# Mutations in a minibinder against ketosteroid isomerase

A proline in one of the target's helices, surrounded by leucines and an isoleucine, marks the binding site on bacterial ketosteroid isomerase. The starting binder has 65 residues and meets this enzyme with an N-terminal loop and two helices. All structures and binding outcomes here are computed, and none is measured.

Target: MQENQQLIRNFYTAFQQRDHEGMITCYHPEVHFSDPAFGDLHGKRAMAMWHMLCERGKDLQVSFRDVVATQSSGQAHWEAVYTFSTGHKVHNKIDANFAFQDGLIVRHADQFDLWRWTRMALGIPGVLAGWTPMLQKKVRETAVSGLDKFIANHPEYQ

Starting binder: QIEFFGFGFFYDEEEMKKLIDIVKEAKKEVIKAAKKLGIKNAEKFVDKFFGDLIDSLENKLRKSQ

Structure prediction before any mutation:
Amino acid sequence: MQENQQLIRNFYTAFQQRDHEGMITCYHPEVHFSDPAFGDLHGKRAMAMWHMLCERGKDLQVSFRDVVATQSSGQAHWEAVYTFSTGHKVHNKIDANFAFQDGLIVRHADQFDLWRWTRMALGIPGVLAGWTPMLQKKVRETAVSGLDKFIANHPEYQ
Amino acid sequence: QIEFFGFGFFYDEEEMKKLIDIVKEAKKEVIKAAKKLGIKNAEKFVDKFFGDLIDSLENKLRKSQ
Repeated sequence: MQENQQLIRNFYTAFQQRDHEGMITCYHPEVHFSDPAFGDLHGKRAMAMWHMLCERGKDLQVSFRDVVATQSSGQAHWEAVYTFSTGHKVHNKIDANFAFQDGLIVRHADQFDLWRWTRMALGIPGVLAGWTPMLQKKVRETAVSGLDKFIANHPEYQ
Repeated sequence: QIEFFGFGFFYDEEEMKKLIDIVKEAKKEVIKAAKKLGIKNAEKFVDKFFGDLIDSLENKLRKSQ
């Protein structure tokens, strides 16, 4: 219980430092991660995703709070502030849910409002189109394609 | 929207081109929906805001080359 709460805190503290190795050590080898943008990622692909985010997040600021856990499950609230490719500032707010096995995170589900994200990232076009299935599908496709290219250059995730 | 949550840097040229294409496709869908709903003058409104975003992204891509 205390160990699982500390595991969650270790994960986000590593993220605050852009320490992907510290984040990955919190994960079970068979981890299942999900969020609205990337969809479902398993194992090394989930690990690669956090590495890619740390590497690309030069101005990324991470905060977290409300960490609670039991023997089997946990949750936290975390937030990310950064500049998106459009030059717009994004302040994303994420609710995370965890499951544990062998003292490690085996399931990690992030939930956030994807439409709210597109409003911040794209402005008025995001207001008008960000809720549409077409835009959300293309966001997913681009995110996964970018991850696959990252993995192609990182043998440790192959 | 490439790297759509988390990143304070511009990505490679290919990803930026994909973002521009995504925004262009979204523009077409919004205009189509507005026409189906009978909203007059929607094209001018949509053209302005999507056009401003597209121009901004294309300018960033040109400067990165």

Each trial mutates the binder and compares the result with the reference, the best design up to that point.

Trial 1. Aspartate in place of Phe5, arginine in place of both Lys18 and Glu25, and leucine in place of Glu29 are predicted to hurt binding severely. In the reference, loop residue Phe5 has no stable contact, while the other three, in the first helix, reach the target's Ser145, Met134 and Lys138. The variant cannot be placed reliably. Reversing the charge beside Lys138 may contribute, but no mutation is isolated.

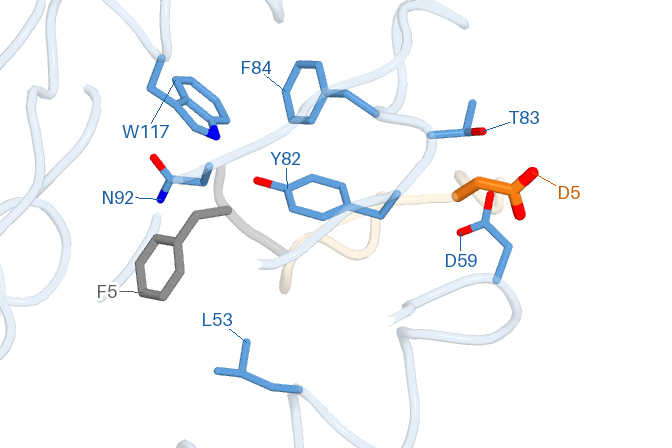
Aspartate in place of Phe5, overlaid on the reference pose near target Tyr82 and Phe84, with the old side chain gray, the new one orange and target residues blue. Only one of the repeated predictions is pictured each time, with dashes for its possible hydrogen bonds; some don't hold up in repeat predictions, and the text doesn't count them.

Trial 2. With glutamine in place of Glu3, tyrosine in place of Phe4, and methionine in place of both Phe10 and Phe50, predicted binding deteriorates sharply. The three loop residues at most graze the target, whereas Phe50, in the second helix, rests on target Pro125 and Leu128. No dependable pose remains, and losing that ring is one possible cause.

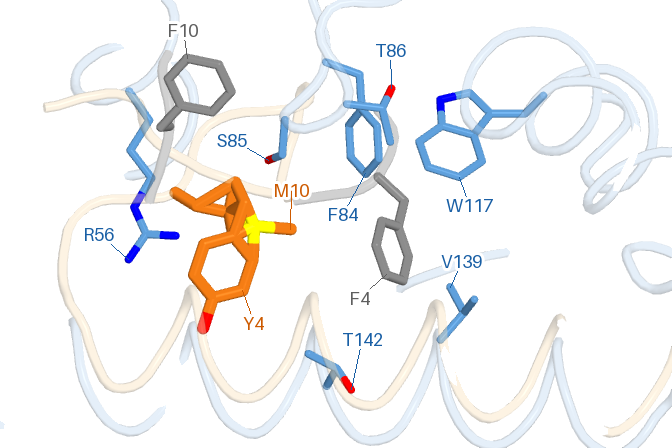
Tyrosine in place of Phe4 and methionine in place of Phe10, overlaid on the reference pose near target Phe84 and Ser85.

Trial 3. For threonine in place of Gln1 and tryptophan in place of Phe4, the computed verdict is neutral. Position 1 stays free, and position 4 gives up only a glancing contact with target Phe84.

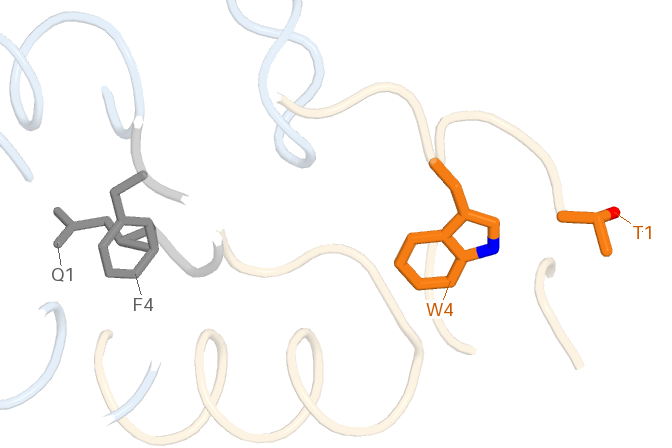
Tryptophan in place of Phe4 and threonine in place of Gln1, with the old binder overlaid on the new pose and no target residue nearby.

Trial 4. With valine in place of Phe50, the binder is expected to bind far less tightly. This mutation alone leaves the pose uncertain. The short, branched valine probably cannot cover target Pro125 and Leu128 as the broad ring does.

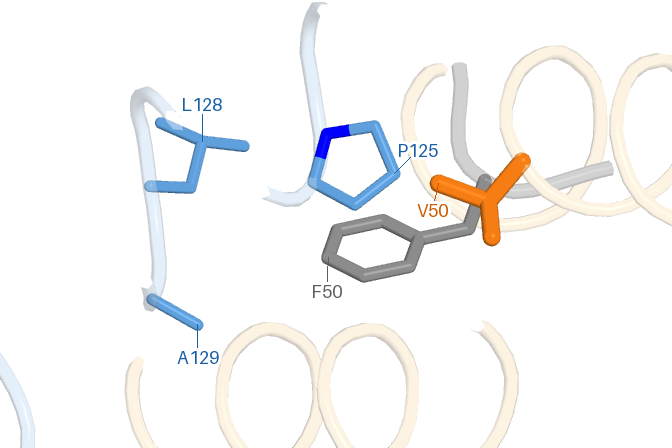
Valine in place of Phe50, beside target Pro125, Leu128 and Ala129.

Trial 5. Methionine in place of Phe7 is neutral for predicted binding. The flexible side chain keeps this loop position's contact with target Leu53 and also reaches Gly57, Leu60 and Tyr82. The wider reach may merely offset the loss of a rigid ring.

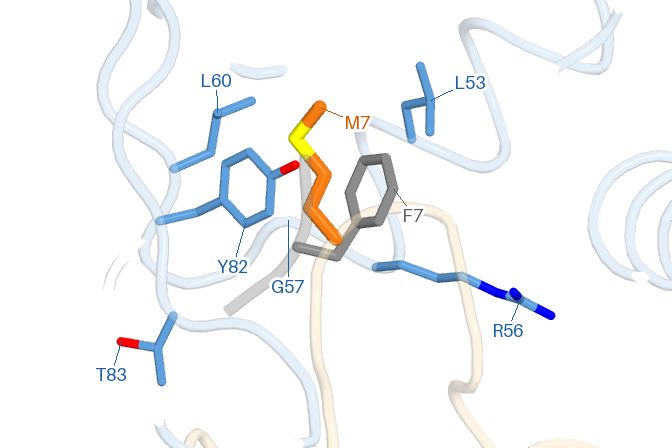
Methionine in place of Phe7, among target Leu53, Gly57, Leu60 and Tyr82.

Trial 6. With asparagine in place of Gly6 and isoleucine in place of Leu53, modelled binding falls steeply. Gly6 has no lasting contact, while the binder's Leu53 sits against target Thr86, Leu122 and Pro125. The variant has no trustworthy pose. Either reduced loop flexibility or branching close to the helix backbone could be responsible.

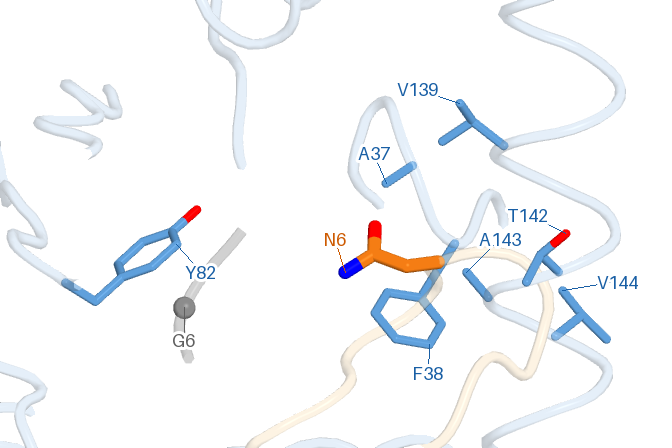
Asparagine in place of Gly6, overlaid on the reference pose near target Phe38 and Thr142.

Trial 7. For phenylalanine in place of Leu53, the predicted verdict is unfavorable. The ring keeps the leucine's partners and adds target His88, so lost contacts do not explain the result. A bulky nonpolar group may fit poorly beside the polar Thr86 and His88.

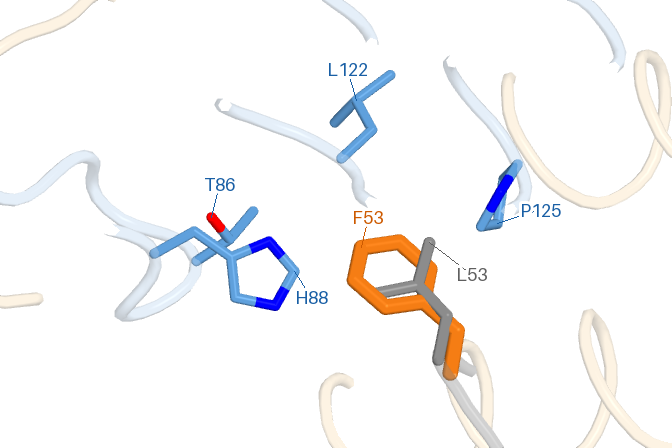
Phenylalanine in place of binder Leu53, beside target Thr86, His88, Leu122 and Pro125.

Trial 8. With tyrosine in place of Phe7, the binder is expected to bind more tightly. Tyrosine retains target Leu53 and extends to Leu60 and Tyr82. Methionine reaches these too without benefit, so an aromatic ring may fill the pocket better. This variant becomes the reference.

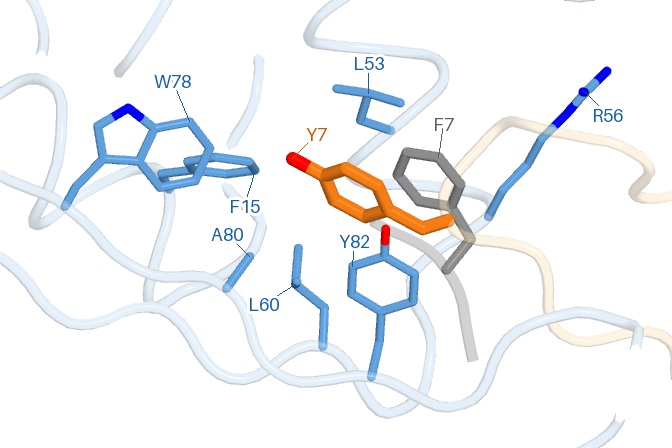
Tyrosine in place of Phe7, among target Leu53, Leu60 and Tyr82.

Trial 9. Phenylalanine in place of Tyr7 and isoleucine in place of Ala33 are predicted to help binding. The restored Phe7 lies against target Phe38 and Leu53, leaving Leu60 and Tyr82. In the first helix, Ile33 reaches target Trp131, where alanine makes no steady contact. The variant differs from the start only at position 33, which credits the gain over the start to isoleucine, probably through nonpolar packing on the indole ring. It becomes the reference.

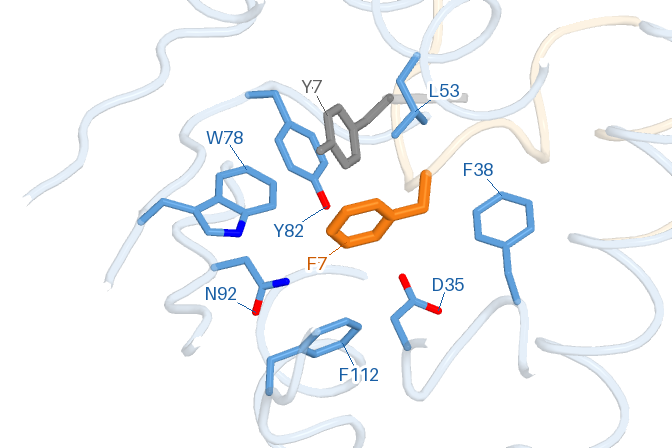
Phenylalanine in place of Tyr7, near target Phe38 and Leu53, with the old binder overlaid on the new pose.

Trial 10. With alanine in place of both Glu3 and Leu19, and methionine in place of both Phe4 and Phe7, predicted binding deteriorates greatly. In the reference, Glu3 meets target Lys58, Phe4 meets Ser85, Phe7 meets Phe38 and Leu53, and Leu19 meets Phe84. The variant's placement is unreliable. Methionine at position 7 is tolerated in trial 5, so truncating Leu19 in the first helix is a plausible, unproven cause.

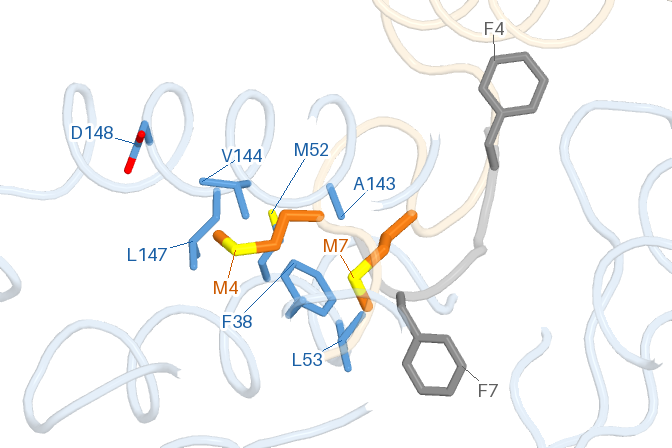
Methionine in place of Phe7 and Phe4, overlaid on the reference pose near target Phe38, Met52 and Leu53.

Trial 11. For asparagine in place of Ile2, the computed verdict is neutral. Neither side chain engages the target consistently, which likely explains the indifference to polarity.

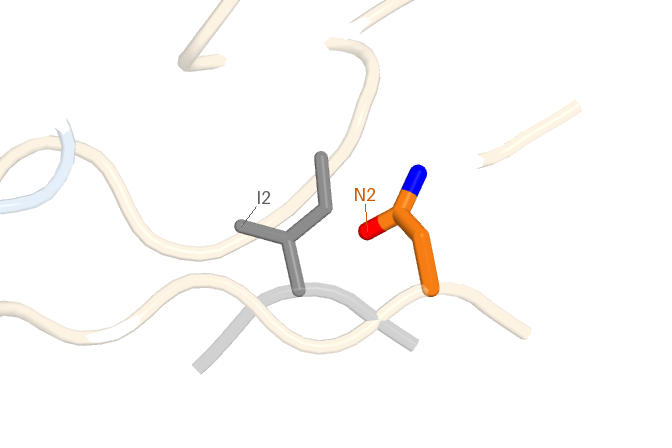
Asparagine in place of Ile2, with no target residue nearby.

Trial 12. With asparagine in place of Ile2 and tyrosine in place of Phe4, the binder is expected to bind about as tightly as the reference. Position 2 stays free and position 4 leaves target Ser85, while the binder's Phe7 gains a backbone hydrogen bond with target Thr83. Neither mutation is kept.

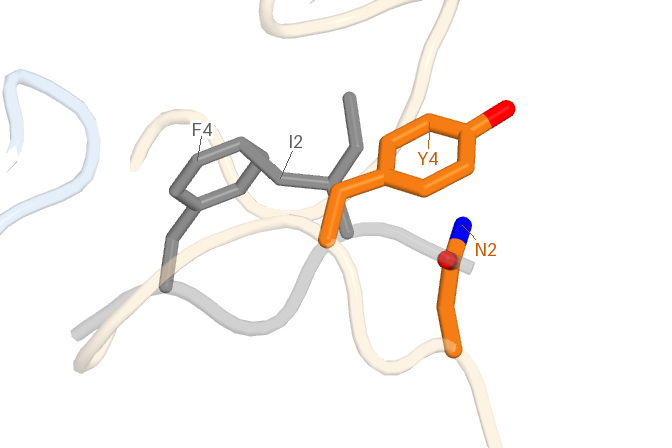
Tyrosine in place of Phe4 and asparagine in place of Ile2, with the old binder overlaid on the new pose and no target residue nearby.

Trial 13. Tyrosine in place of Phe7 and lysine in place of Ile22 are predicted to hurt binding badly. No credible pose preserves Phe7's contacts with target Phe38 and Leu53, or Ile22's with Lys138. Since tyrosine helps in trial 8, suspicion falls on Lys22, which would bring a positive charge from the first helix up to the target's lysine.

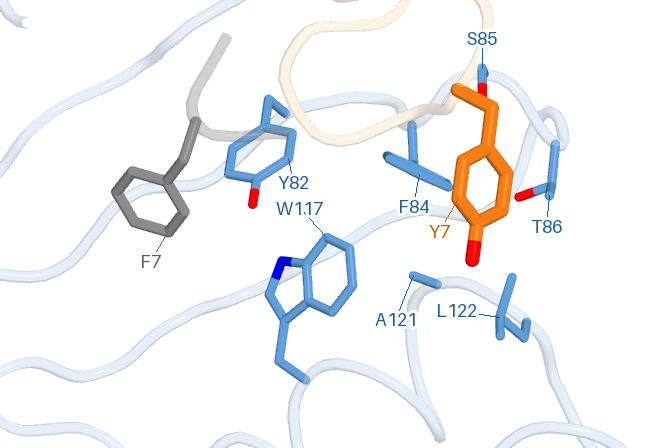
Tyrosine in place of Phe7, overlaid on the reference pose near target Tyr82, Phe84 and Trp117.

Trial 14. With methionine in place of Phe10, proline in place of both Leu19 and Phe50, and valine in place of Ile22, modelled binding drops drastically. The original residues cover target Phe84, Thr142, Lys138, Pro125 and Leu128, and the variant has no well-defined pose. A proline in each helix probably disrupts the fold, besides removing nonpolar surface.

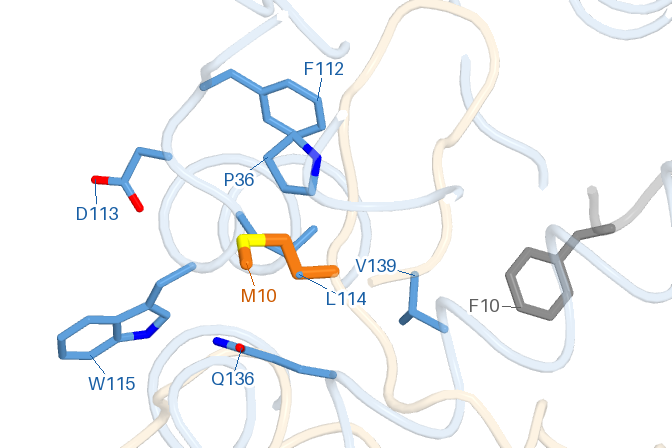
Methionine in place of Phe10, overlaid on the reference pose near target Leu114, Trp115 and Val139.

Trial 15. For alanine in place of Phe4 and serine in place of Glu14, the predicted verdict is neutral. The binder's Phe5 takes over from position 4 against target Ser85. Ser14, in the first helix, only brushes target Lys149, suggesting that the glutamate's salt bridge there is dispensable.

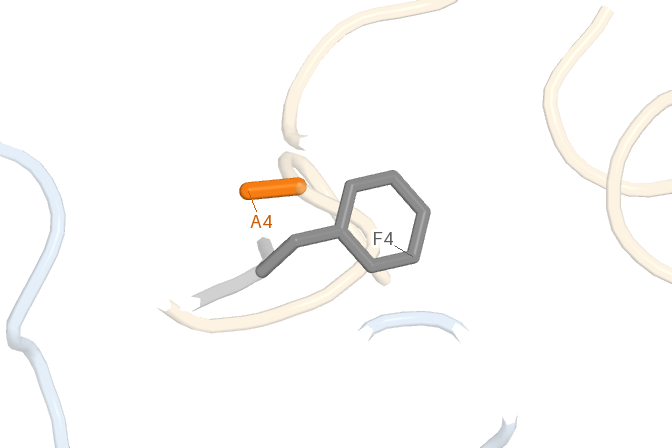
Alanine in place of Phe4, with the old binder overlaid on the new pose and no target residue nearby.

Trial 16. With tryptophan in place of Phe7 and tyrosine in place of Glu29, the binder is expected to bind less tightly. Trp7 keeps target Leu53 and exchanges Phe38 for Phe15, Trp78, Ala80 and Tyr82. Tyr29 keeps target Met134 and adds Thr132. These broader contacts do not explain the decline, although tryptophan may be too large for the pocket.

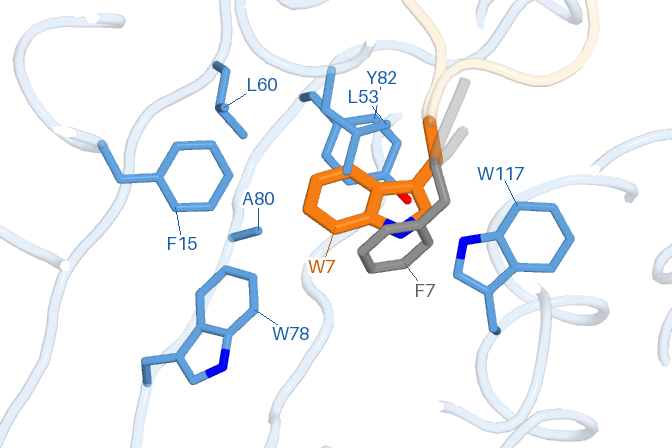
Tryptophan in place of Phe7, among target Phe15, Leu53, Trp78 and Tyr82.

Trial 17. Lysine in place of Tyr11, leucine in place of Phe49, glutamate in place of Leu53 and arginine in place of Lys60 are together predicted to help binding. The pose shifts. In the second helix, Glu53 leaves target Thr86 and Leu122, stays on Pro125 and hydrogen-bonds to His88. Arg60 keeps the lysine's contact with target Thr86 and adds hydrogen bonds to the backbone of Ser85 and Thr86. Position 49 moves from target Ile124 to Leu128.

In the loop, Lys11 only skims target Glu55 and Arg56, the tyrosine's former partner. The binder's Phe7 gains Arg56, Phe84 and a backbone hydrogen bond with Thr83, while its Phe10 leaves Phe84. Salt bridges from binder Asp12 to target Lys149 and from Glu15 to Arg56 disappear. Better polar pairing around target His88 may outweigh these losses, though no single mutation can be credited. All four enter the reference.

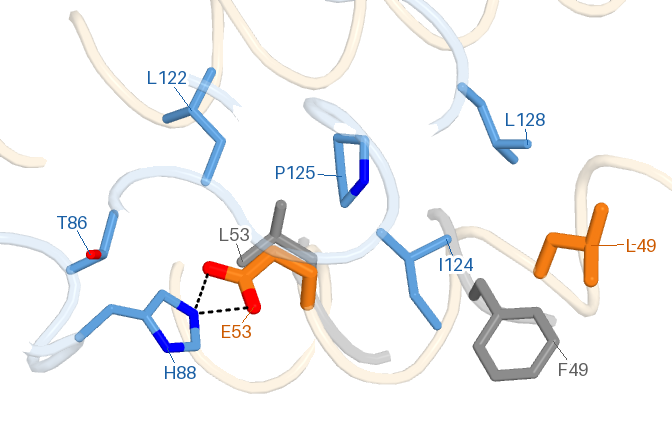
Glutamate in place of binder Leu53 and leucine in place of Phe49, near target His88, Pro125 and Leu128.

Trial 18. With glutamine in place of Lys18 and aspartate in place of Glu25, predicted binding deteriorates sharply. Position 18 stays on target Thr142, while the shorter Asp25 trades Met134 for a salt bridge with Lys138. The loop also rearranges: Phe7 loses target Arg56, Phe84 and its backbone hydrogen bond with Ser85, but gains Leu60. Binder Gly6 bonds to the backbone of target Thr83, and Phe10 regains Phe84. The contacts do not clearly account for so large a loss.

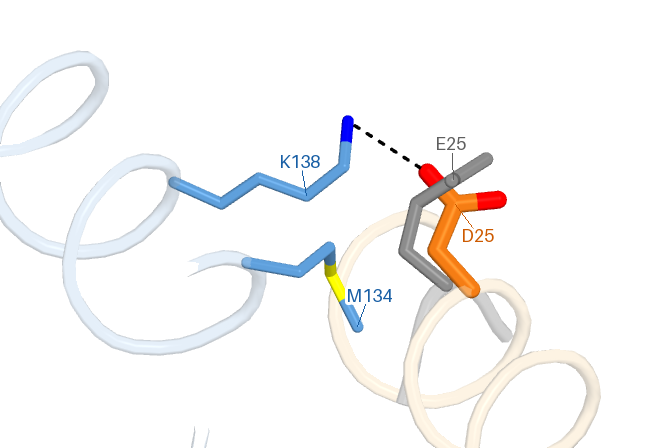
Aspartate in place of Glu25, beside target Met134 and Lys138.

The best design is that of trial 17, which carries Lys11, Ile33, Leu49, Glu53 and Arg60. Its modelled interface is confident, and its predicted binding is far better than that of the start.

Final binder: QIEFFGFGFFKDEEEMKKLIDIVKEAKKEVIKIAKKLGIKNAEKFVDKLFGDEIDSLENRLRKSQ

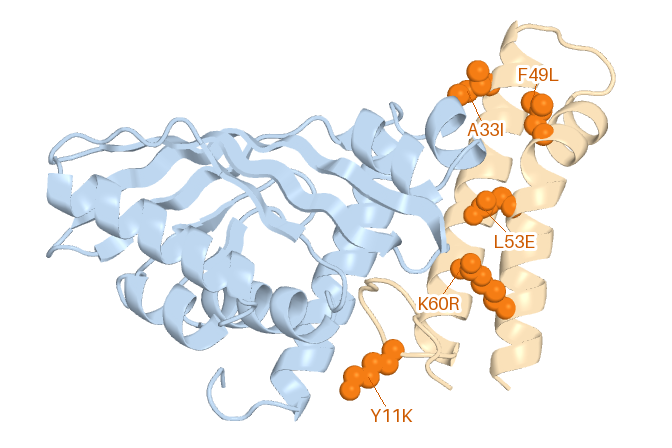
The final complex, with the target pale blue, the binder pale orange and side chains that differ from the start as orange spheres.

For this target, the predictions favor nonpolar cover along the surface from its Pro125 to Trp131. The binder supplies a phenylalanine at position 50 on Pro125, Leu49 and Val30 on Leu128, and an isoleucine at position 33 on Trp131. Its loop is best served by phenylalanine or tyrosine at position 7, with backbone hydrogen bonds to target Thr83 and Ser85. Binder Phe9, never mutated, lies among target Phe38, Phe84 and Trp117, while Phe10, Leu19 and Ile22 cover target Phe84 and Thr142. Near target His88 and Thr86, the models favor the hydrogen-bonding Glu53 and Arg60, though these are tested only within a group.

Binder positions 1, 2, 4 and 14 tolerate the substitutions tried. The predictions argue against valine at position 50 and phenylalanine at 53. Less directly, they discourage helix prolines, positive charge facing target Lys138, and changing Lys18 and Glu25 together. Added contacts or a new salt bridge do not in themselves ensure better predicted binding.